# Fitting a minibinder to adenosylcobinamide kinase

How can a small helical protein cover oily side chains without stranding the polar groups among them? This site on adenosylcobinamide kinase from Carboxydocella poses that problem, mixing leucine-rich helices with loops that carry charges and hydrogen-bonding groups.

Target sequence: MPGEKILVVGGIRSGKSKWAEKLASSDRQVVYIATAQVWDEEMARRVNEHKIRRPSHWQTVEEPQKIACILNELNQWDVQPTVLIDCLTLWVTNLLLSEMNLEKEFADLVQTIKTYQGKVILVSNEVGLGGIASNQLTRTFGDALGTLHQLLGEICNKVYFVWCGIAIDIKKHGERI

Starting binder, 63 residues: SREERRLIRELLREFRRESRDPENSIEFLQDPERFLRRNRREFGRLGRAYREFERRAEELANQ

Predicted structure:
């Protein structure tokens, strides 16, 4: 039986990362994939301060773009670790900065998650609950991230919505459209 | 569109020149106008780049 696939969505300061870390907290082997892109010493220092606060036995991988490749590599292990990806929001930002094809990269990630034999936890930001922005940047970004969320919602066993520090599995309590 | 994607890339490159905090990028992308109001002094060039982006994006929508 493949490991559980879990999407965790919430706003800034919702508690979504804390909930995702809690979901992984009892697992023996965790690989934490950080998608923040590091390009200077000040940025590296801030990322390292955050890393120090995670459980010391977790392996951290800094990978801004090629997260499907990391999953494929880990899938070749004898025992697949739990993978916590923090976060898809920054991952999509990194793709927008690149020449990469969003549709292709989304499809590749979704397929790779489906075939990964271990547990996967994905952290992302909610889109649309703050109202509809009139600016093109937020619309374009929200459309891209919203599309990715729908693709992941189809394949994930659980979709947690985190709001006000409370998490609810909306796939268990909701109906698919 | 390809041209909208190019405009977004130009804007995000300006953002990266001025910001060293990954959480700022999330806040900016979700509500750039609020972000720029709250951070007006620190991100003056980004604010100008954002207004230029909005102008050019509007022109593309009207073609």
């Amino acid at each position: 039986m493949p490991g559980e696939k879990i999407l965790v969505v919430g706003g800034i300061r919702s508690g979504k990362s804390k909930w995702a870390e809690k979901l992984a907290s009892s697992d023996r082997q965790v690989v934490y994939i950080a998608t923040a892109q590091v390009w200077d010493e000040e940025m590296a220092r801030r990322v390292n301060e955050h890393k120090i606060r995670r459980p010391s036995h977790w392996q951290t991988v800094e990978e801004p773009q090629k997260i499907a490749c990391i999953l494929n590599e880990l899938n070749q292990w004898d025992v697949q670790p739990t993978v916590l990806i923090d976060c898809l929001t920054l991952w999509v930002t990194n793709l927008l900065l690149s020449e990469m094809n969003l549709e292709k990269e989304f499809a590749d990630l979704v397929q790779t998650i489906k075939t990964y034999q271990g547990k996967v936890i994905l952290v992302s930001n909610e889109v649309g609950l703050g109202g509809i922005a009139s600016n093109q940047l937020t619309r374009t970004f929200g459309d891209a991230l919203g599309t990715l969320h729908q693709l992941l919602g189809e394949i994930c066993n659980k979709v947690y919505f985190v709001w006000c520090g409370i998490a609810i599995d909306i796939k268990k309590h909701g109906e698919r459209i | 569109s390809r041209e909208e994607r190019r405009l977004i890339r130009e804007l995000l490159r300006e953002f990266r020149r001025e910001s060293r905090d990954p959480e700022n990028s999330i806040e900016f992308l979700q509500d750039p106008e609020r972000f720029l109001r709250r951070n007006r002094r620190e991100f003056g060039r980004l604010g100008r780049a954002y207004r230029e982006f909005e102008r050019r994006a509007e022109e593309l929508a009207n073609q």

All structures and outcomes here are computed predictions, untested by experiment. Each mutant is made from the working design, the best so far, and compared with it.

## 1. E23D and S25F

Assume E23D and S25F are introduced. Is binding predicted to drop? No, it is predicted to rise sharply, and both mutations enter the working design.

In binder helix 2, E23 has no steady partner and S25 only grazes target L90. With the binder repositioned, D23 meets target I12, forms a salt bridge with K16 and hydrogen-bonds to N125 and the R13 backbone. F25 lies against target T93, L137 and F141. A carboxylate finds polar partners and a ring finds oily ones, so either or both may explain the gain.

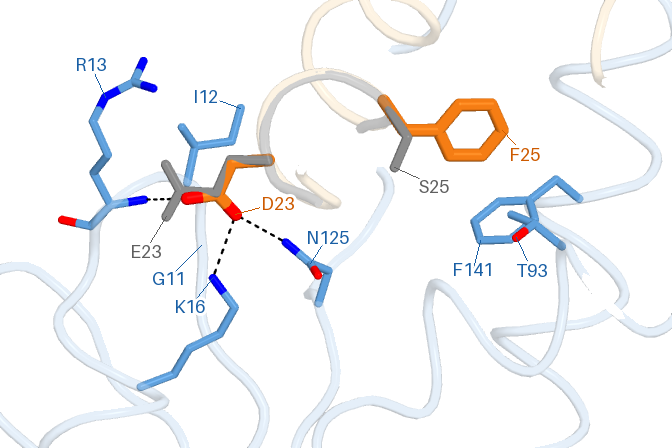
E23D and S25F near target I12, R13, K16, T93, N125 and F141, with old side chains gray, new ones orange and target residues blue. Here and below, any dashes link polar atoms that lie close in one sampled model; a bond that most other predictions lack is treated as absent in the text.

## 2. R13K and E27R

Do R13K and E27R make a better predicted binder? No, a far worse one, with no reliable placement on the target.

Before the change, binder R13 touches target W39, while E27 meets target I12 and pairs with the target's R13. Reversing that charge plausibly turns attraction into repulsion, though R13K may contribute.

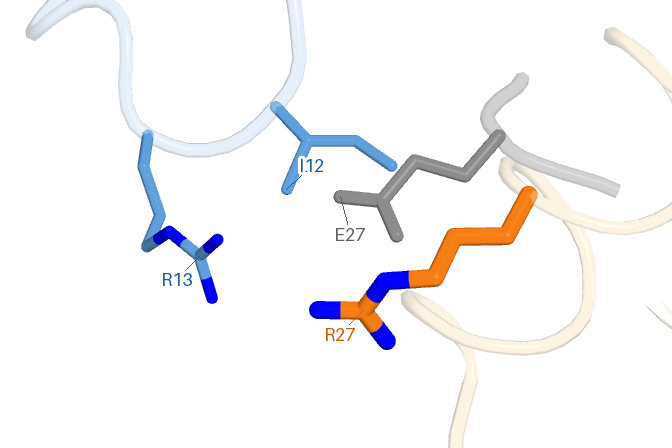
E27R beside target I12 and R13.

## 3. L12I

Would L12I improve predicted binding? Probably not; it looks worse.

Leucine 12, in binder helix 1, rests on target T93, L96 and L97. Isoleucine loses L96, and the binder shifts, taking its I8 off target Q136 and L137. Branching nearer the backbone seems to fit less well, despite equal size.

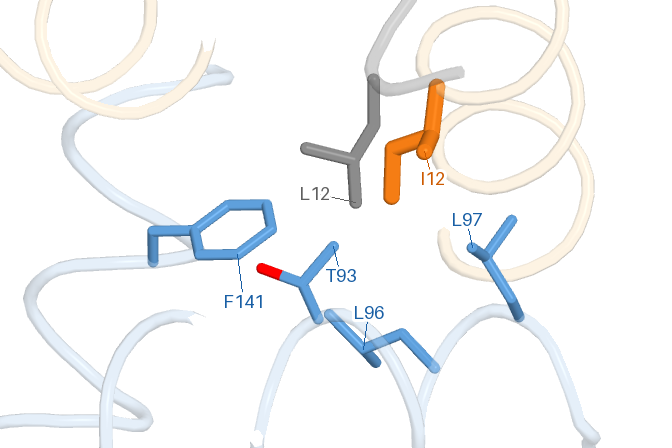
L12I among target T93, L96, L97 and F141.

## 4. A57L

What is the expected effect of A57L on binding? It is expected to enhance it, and the mutation is carried forward.

Neither side chain at this helix 4 position steadily touches the target. Elsewhere, binder R16 gains target L90 and a hydrogen bond to the A36 backbone. Leucine may steady the binder's fold, but its contacts offer no explanation.

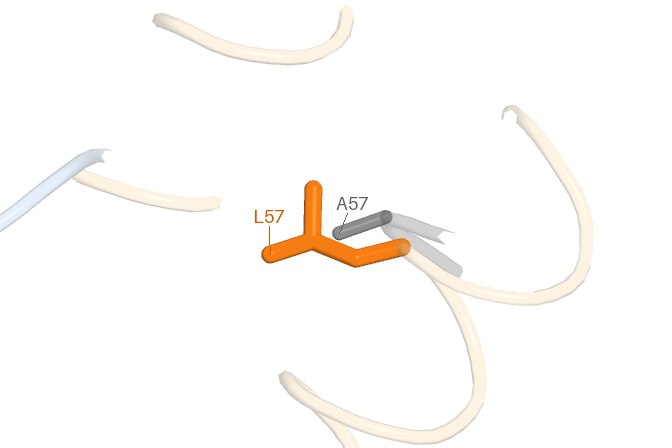
A57L, with no target residue close enough to draw.

## 5. D23Y and I26V

Is predicted binding better after D23Y and I26V, or not? No, it is much worse.

The binder shifts, and Y23 lies on target M43 and L90, giving up aspartate's links to target R13, K16 and N125. The smaller V26 keeps target I12 but loses N125. Abandoning the polar network is a likely cost, though the mutations cannot be separated.

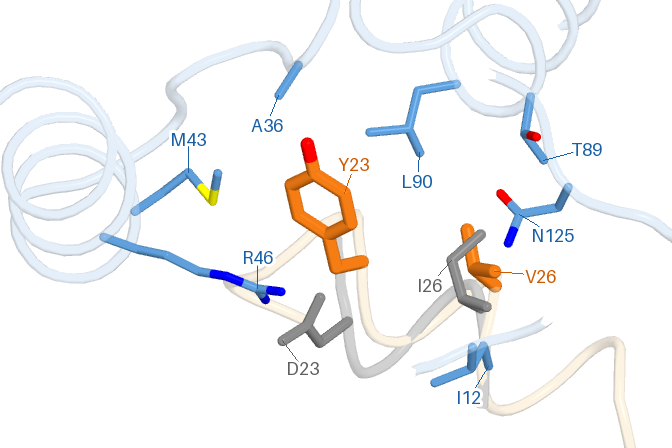
D23Y and I26V near target I12, M43, L90 and N125.

## 6. D21N and F25T

Suppose D21N and F25T are made. Is binding predicted to drop? Yes, steeply.

Binder loop residue D21 has no steady contact, and asparagine only brushes target M43 and R46. In a shifted pose, T25 keeps target T93 but trades F141 for L90. Threonine probably cannot fill the ring's space, although D21N may also matter.

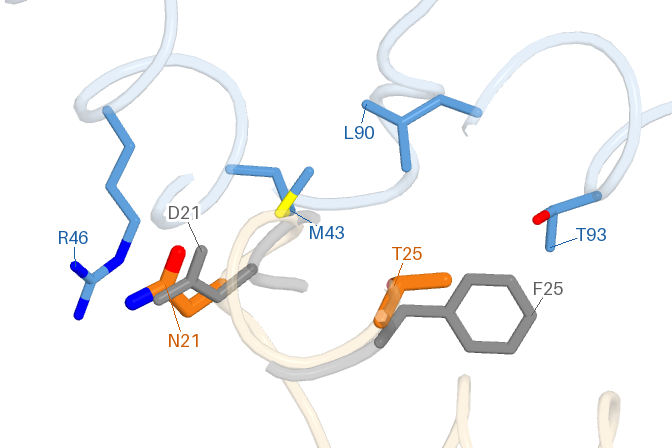
D21N and F25T with target M43, R46, L90 and T93.

## 7. F25Y and F53R

Do F25Y and F53R give a stronger predicted binder? No, a much weaker one.

Y25 also trades target F141 for L90 as the binder moves. In helix 4, arginine loses F53's light touch on target L137. Both mutations add polarity, which may be costly in oily surroundings.

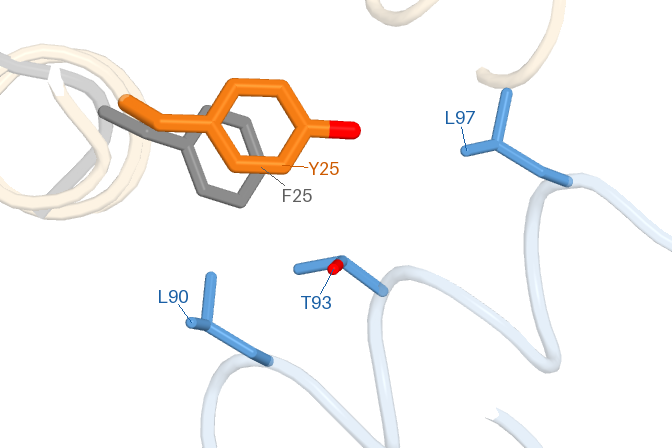
F25Y near target L90, T93 and L97.

## 8. L12T and R16D

Would L12T and R16D help modelled binding? Probably not; it looks far worse.

Of leucine's partners, T12 keeps only target L97. Binder R16 hydrogen-bonds to target T93, N94 and the A36 backbone while lying along V38, L90 and L97; D16 reaches only W39. Both replacements seem too short for their predecessors' jobs, and aspartate cannot donate those hydrogen bonds.

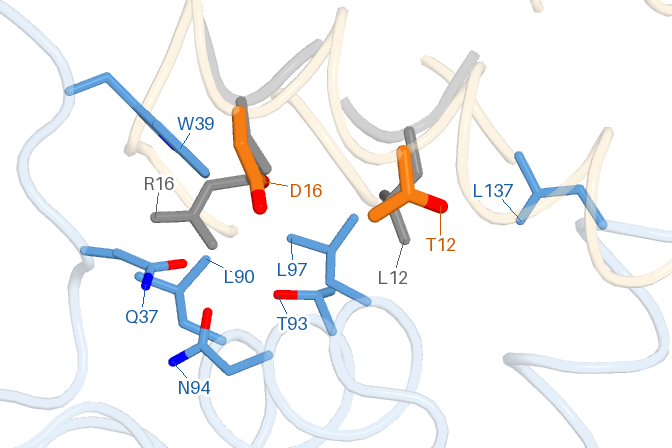
L12T and R16D near target W39, L90, T93, N94 and L97.

## 9. I8L

In brief, what is I8L expected to do to binding? It is expected to diminish it.

Both side chains touch target Q136 and L137 from helix 1. Binder R16 loses its hydrogen bond to the target A36 backbone, but the contacts give no clear cause.

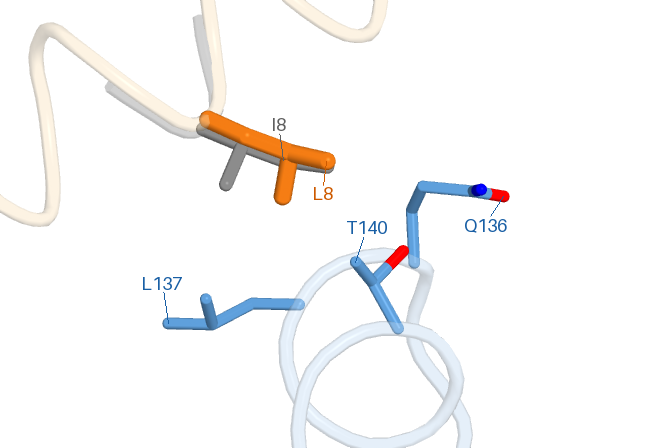
I8L beside target Q136, L137 and T140.

## 10. R13L and F25I

Is computed binding better after R13L and F25I? No, it is far worse.

Binder L13 settles on target L97, which arginine only skims. I25 keeps target F141 but loses T93, as does binder L12. An oily side chain at 25 may be insufficient without phenylalanine's reach, though R13L could share the blame.

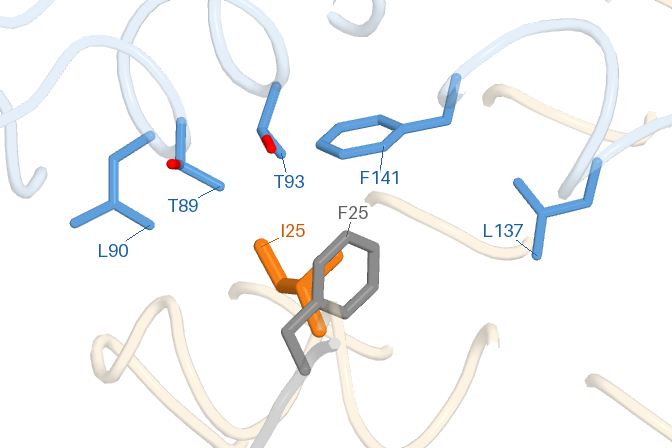
F25I near target L90, T93, L137 and F141.

## 11. L11M and P32L

Assume L11M and P32L are introduced. Is binding predicted to fall? Yes, greatly, and the mutant's position becomes uncertain.

In the working design, L11 touches target L137, and P32, in helix 3, touches target A133. Losing proline's rigidity might disturb the binder's backbone, but neither mutation is tested alone.

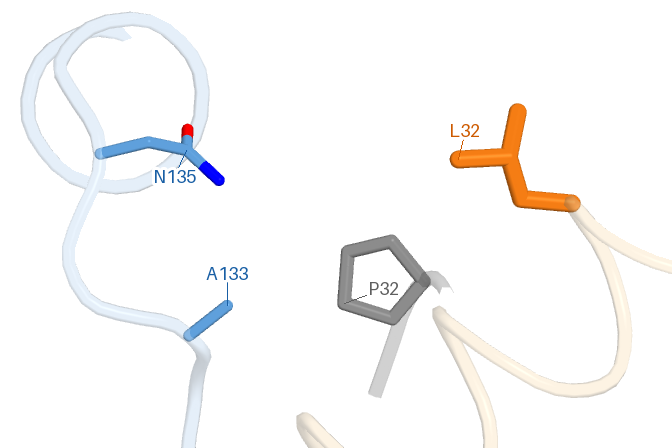
P32L, laid onto the earlier pose, beside target A133 and N135.

## 12. L12A and L29M

Do L12A and L29M make a better predicted binder? No, a much poorer one, lacking a trustworthy bound arrangement.

Binder L12 normally covers target T93, L96 and L97. L29, in helix 2, meets target L137, T138 and F141 and makes a backbone hydrogen bond with A133. Alanine probably leaves a gap, and flexible methionine may fit less snugly.

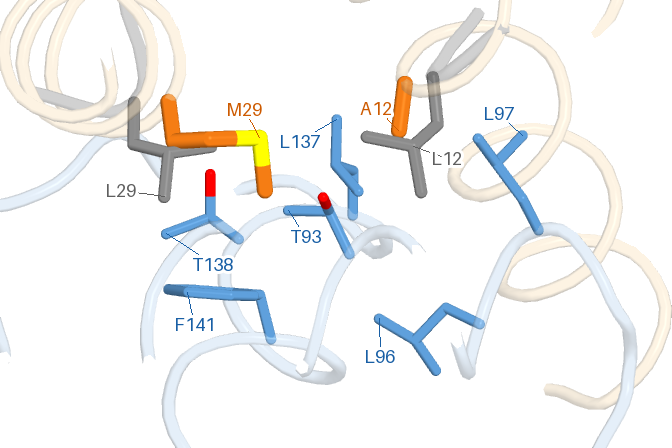
L12A and L29M, laid onto the earlier pose, near target T93, L96, L97, L137, T138 and F141.

## 13. L11V and R13F

Would L11V and R13F improve predicted binding? Probably, yes, and both join the working design.

Binder V11 keeps target L137, while F13 only grazes target W39 and L97. Elsewhere, binder F28 gains target L137 and Y50 hydrogen-bonds to N135, although binder R16 loses A36, L90 and L97. The benefit may be indirect and cannot be assigned to either mutation.

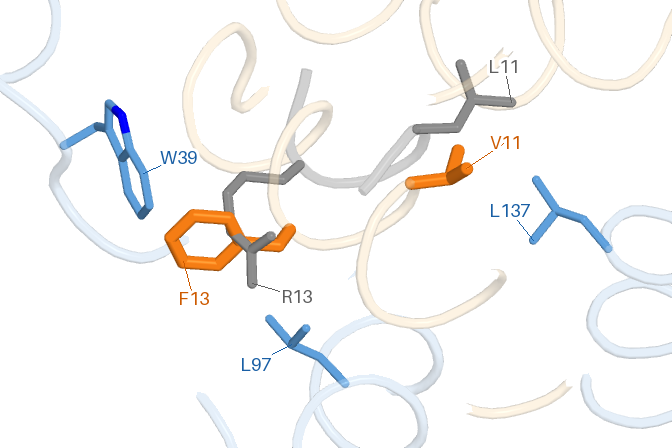
L11V and R13F near target W39, L97 and L137.

## 14. F15A and F53S

What effect are F15A and F53S expected to have on binding? They are expected to weaken it greatly.

Binder F15, in helix 1, brushes target L90, and F53 now rests on target N135 and L137. Neither replacement holds a contact, and binder I8 and V11 leave L137 as the pose changes. Removing these rings may loosen both fold and interface.

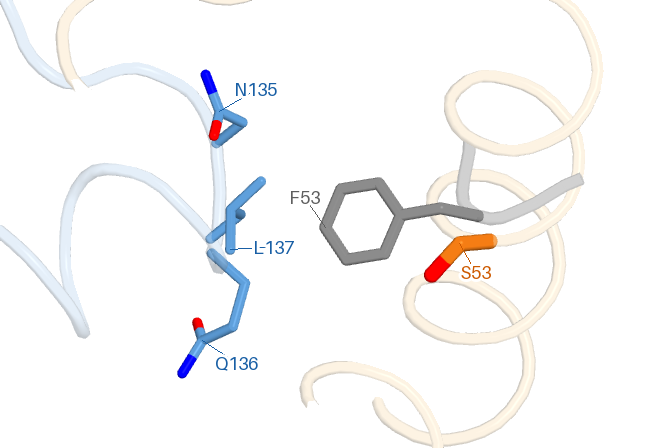
F53S near target N135, Q136 and L137.

## 15. P22D and D23G

Is predicted binding better after P22D and D23G, or not? No, it is much worse, with no dependable docking position.

Binder P22, early in helix 2, sits against target C87, T89 and L90, a mostly nonpolar spot that probably disfavors a charge. Glycine removes D23's carboxylate, the partner of target K16. Either change could be responsible.

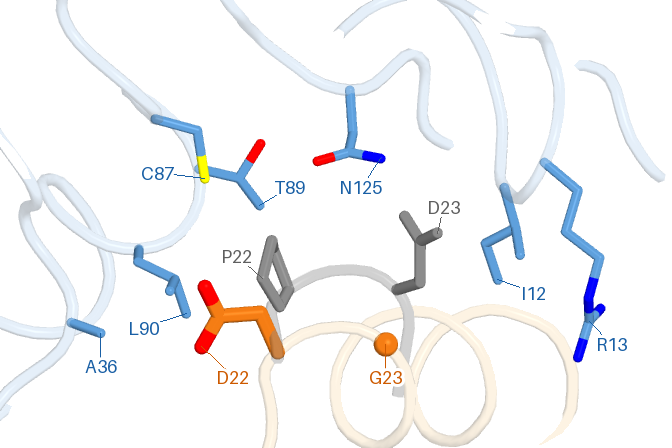
P22D and D23G near target I12, R13, C87, T89, L90 and N125.

## 16. F53A

Suppose F53A is introduced. Is binding predicted to drop? Yes, sharply.

Alanine loses the ring's contacts with target N135 and L137. This lone mutation suggests that a large nonpolar side chain matters here, consistent with the paired mutants carrying arginine or serine.

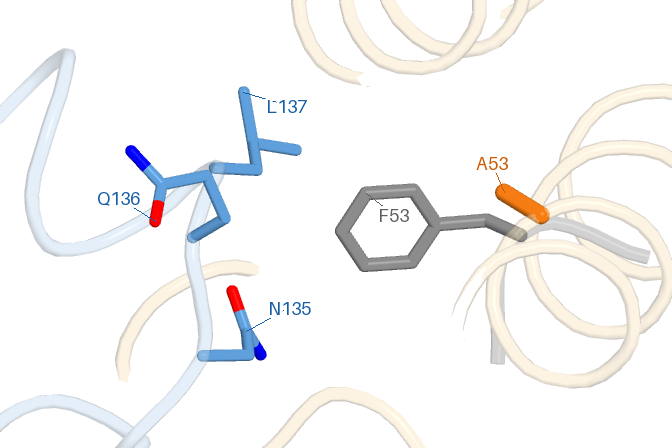
F53A near target N135, Q136 and L137.

## What does this target want?

The best design is mutant 13, which carries L11V, R13F, E23D, S25F and A57L. Its interface is modelled with confidence, and its predicted binding far exceeds the starting binder's.

Final sequence: SREERRLIREVLFEFRRESRDPDNFIEFLQDPERFLRRNRREFGRLGRAYREFERRLEELANQ

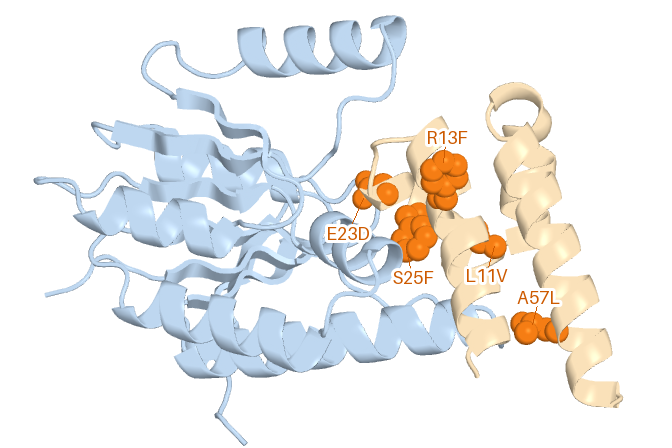
The final complex, with the target pale blue, the binder pale orange and side chains changed from the start shown as orange spheres.

The predictions favor closely fitted nonpolar side chains over target T93, L96, L137 and F141: binder I8, V11, L12, F25, F28, L29 and F53. Single mutations support isoleucine at 8, leucine at 12 and phenylalanine at 53, along with leucine at 57, away from the interface.

Paired mutations give less direct support for phenylalanine at 25, prolines at 22 and 32, and the charged positions. Binder D23 suits target K16, N125 and the R13 backbone, binder E27 suits the target R13 side chain, and binder R16 donates hydrogen bonds to target T93 and N94.

The predictions argue against reversing those charges, putting small or polar side chains at 12, 25 or 53, and assuming that leucine and isoleucine are interchangeable.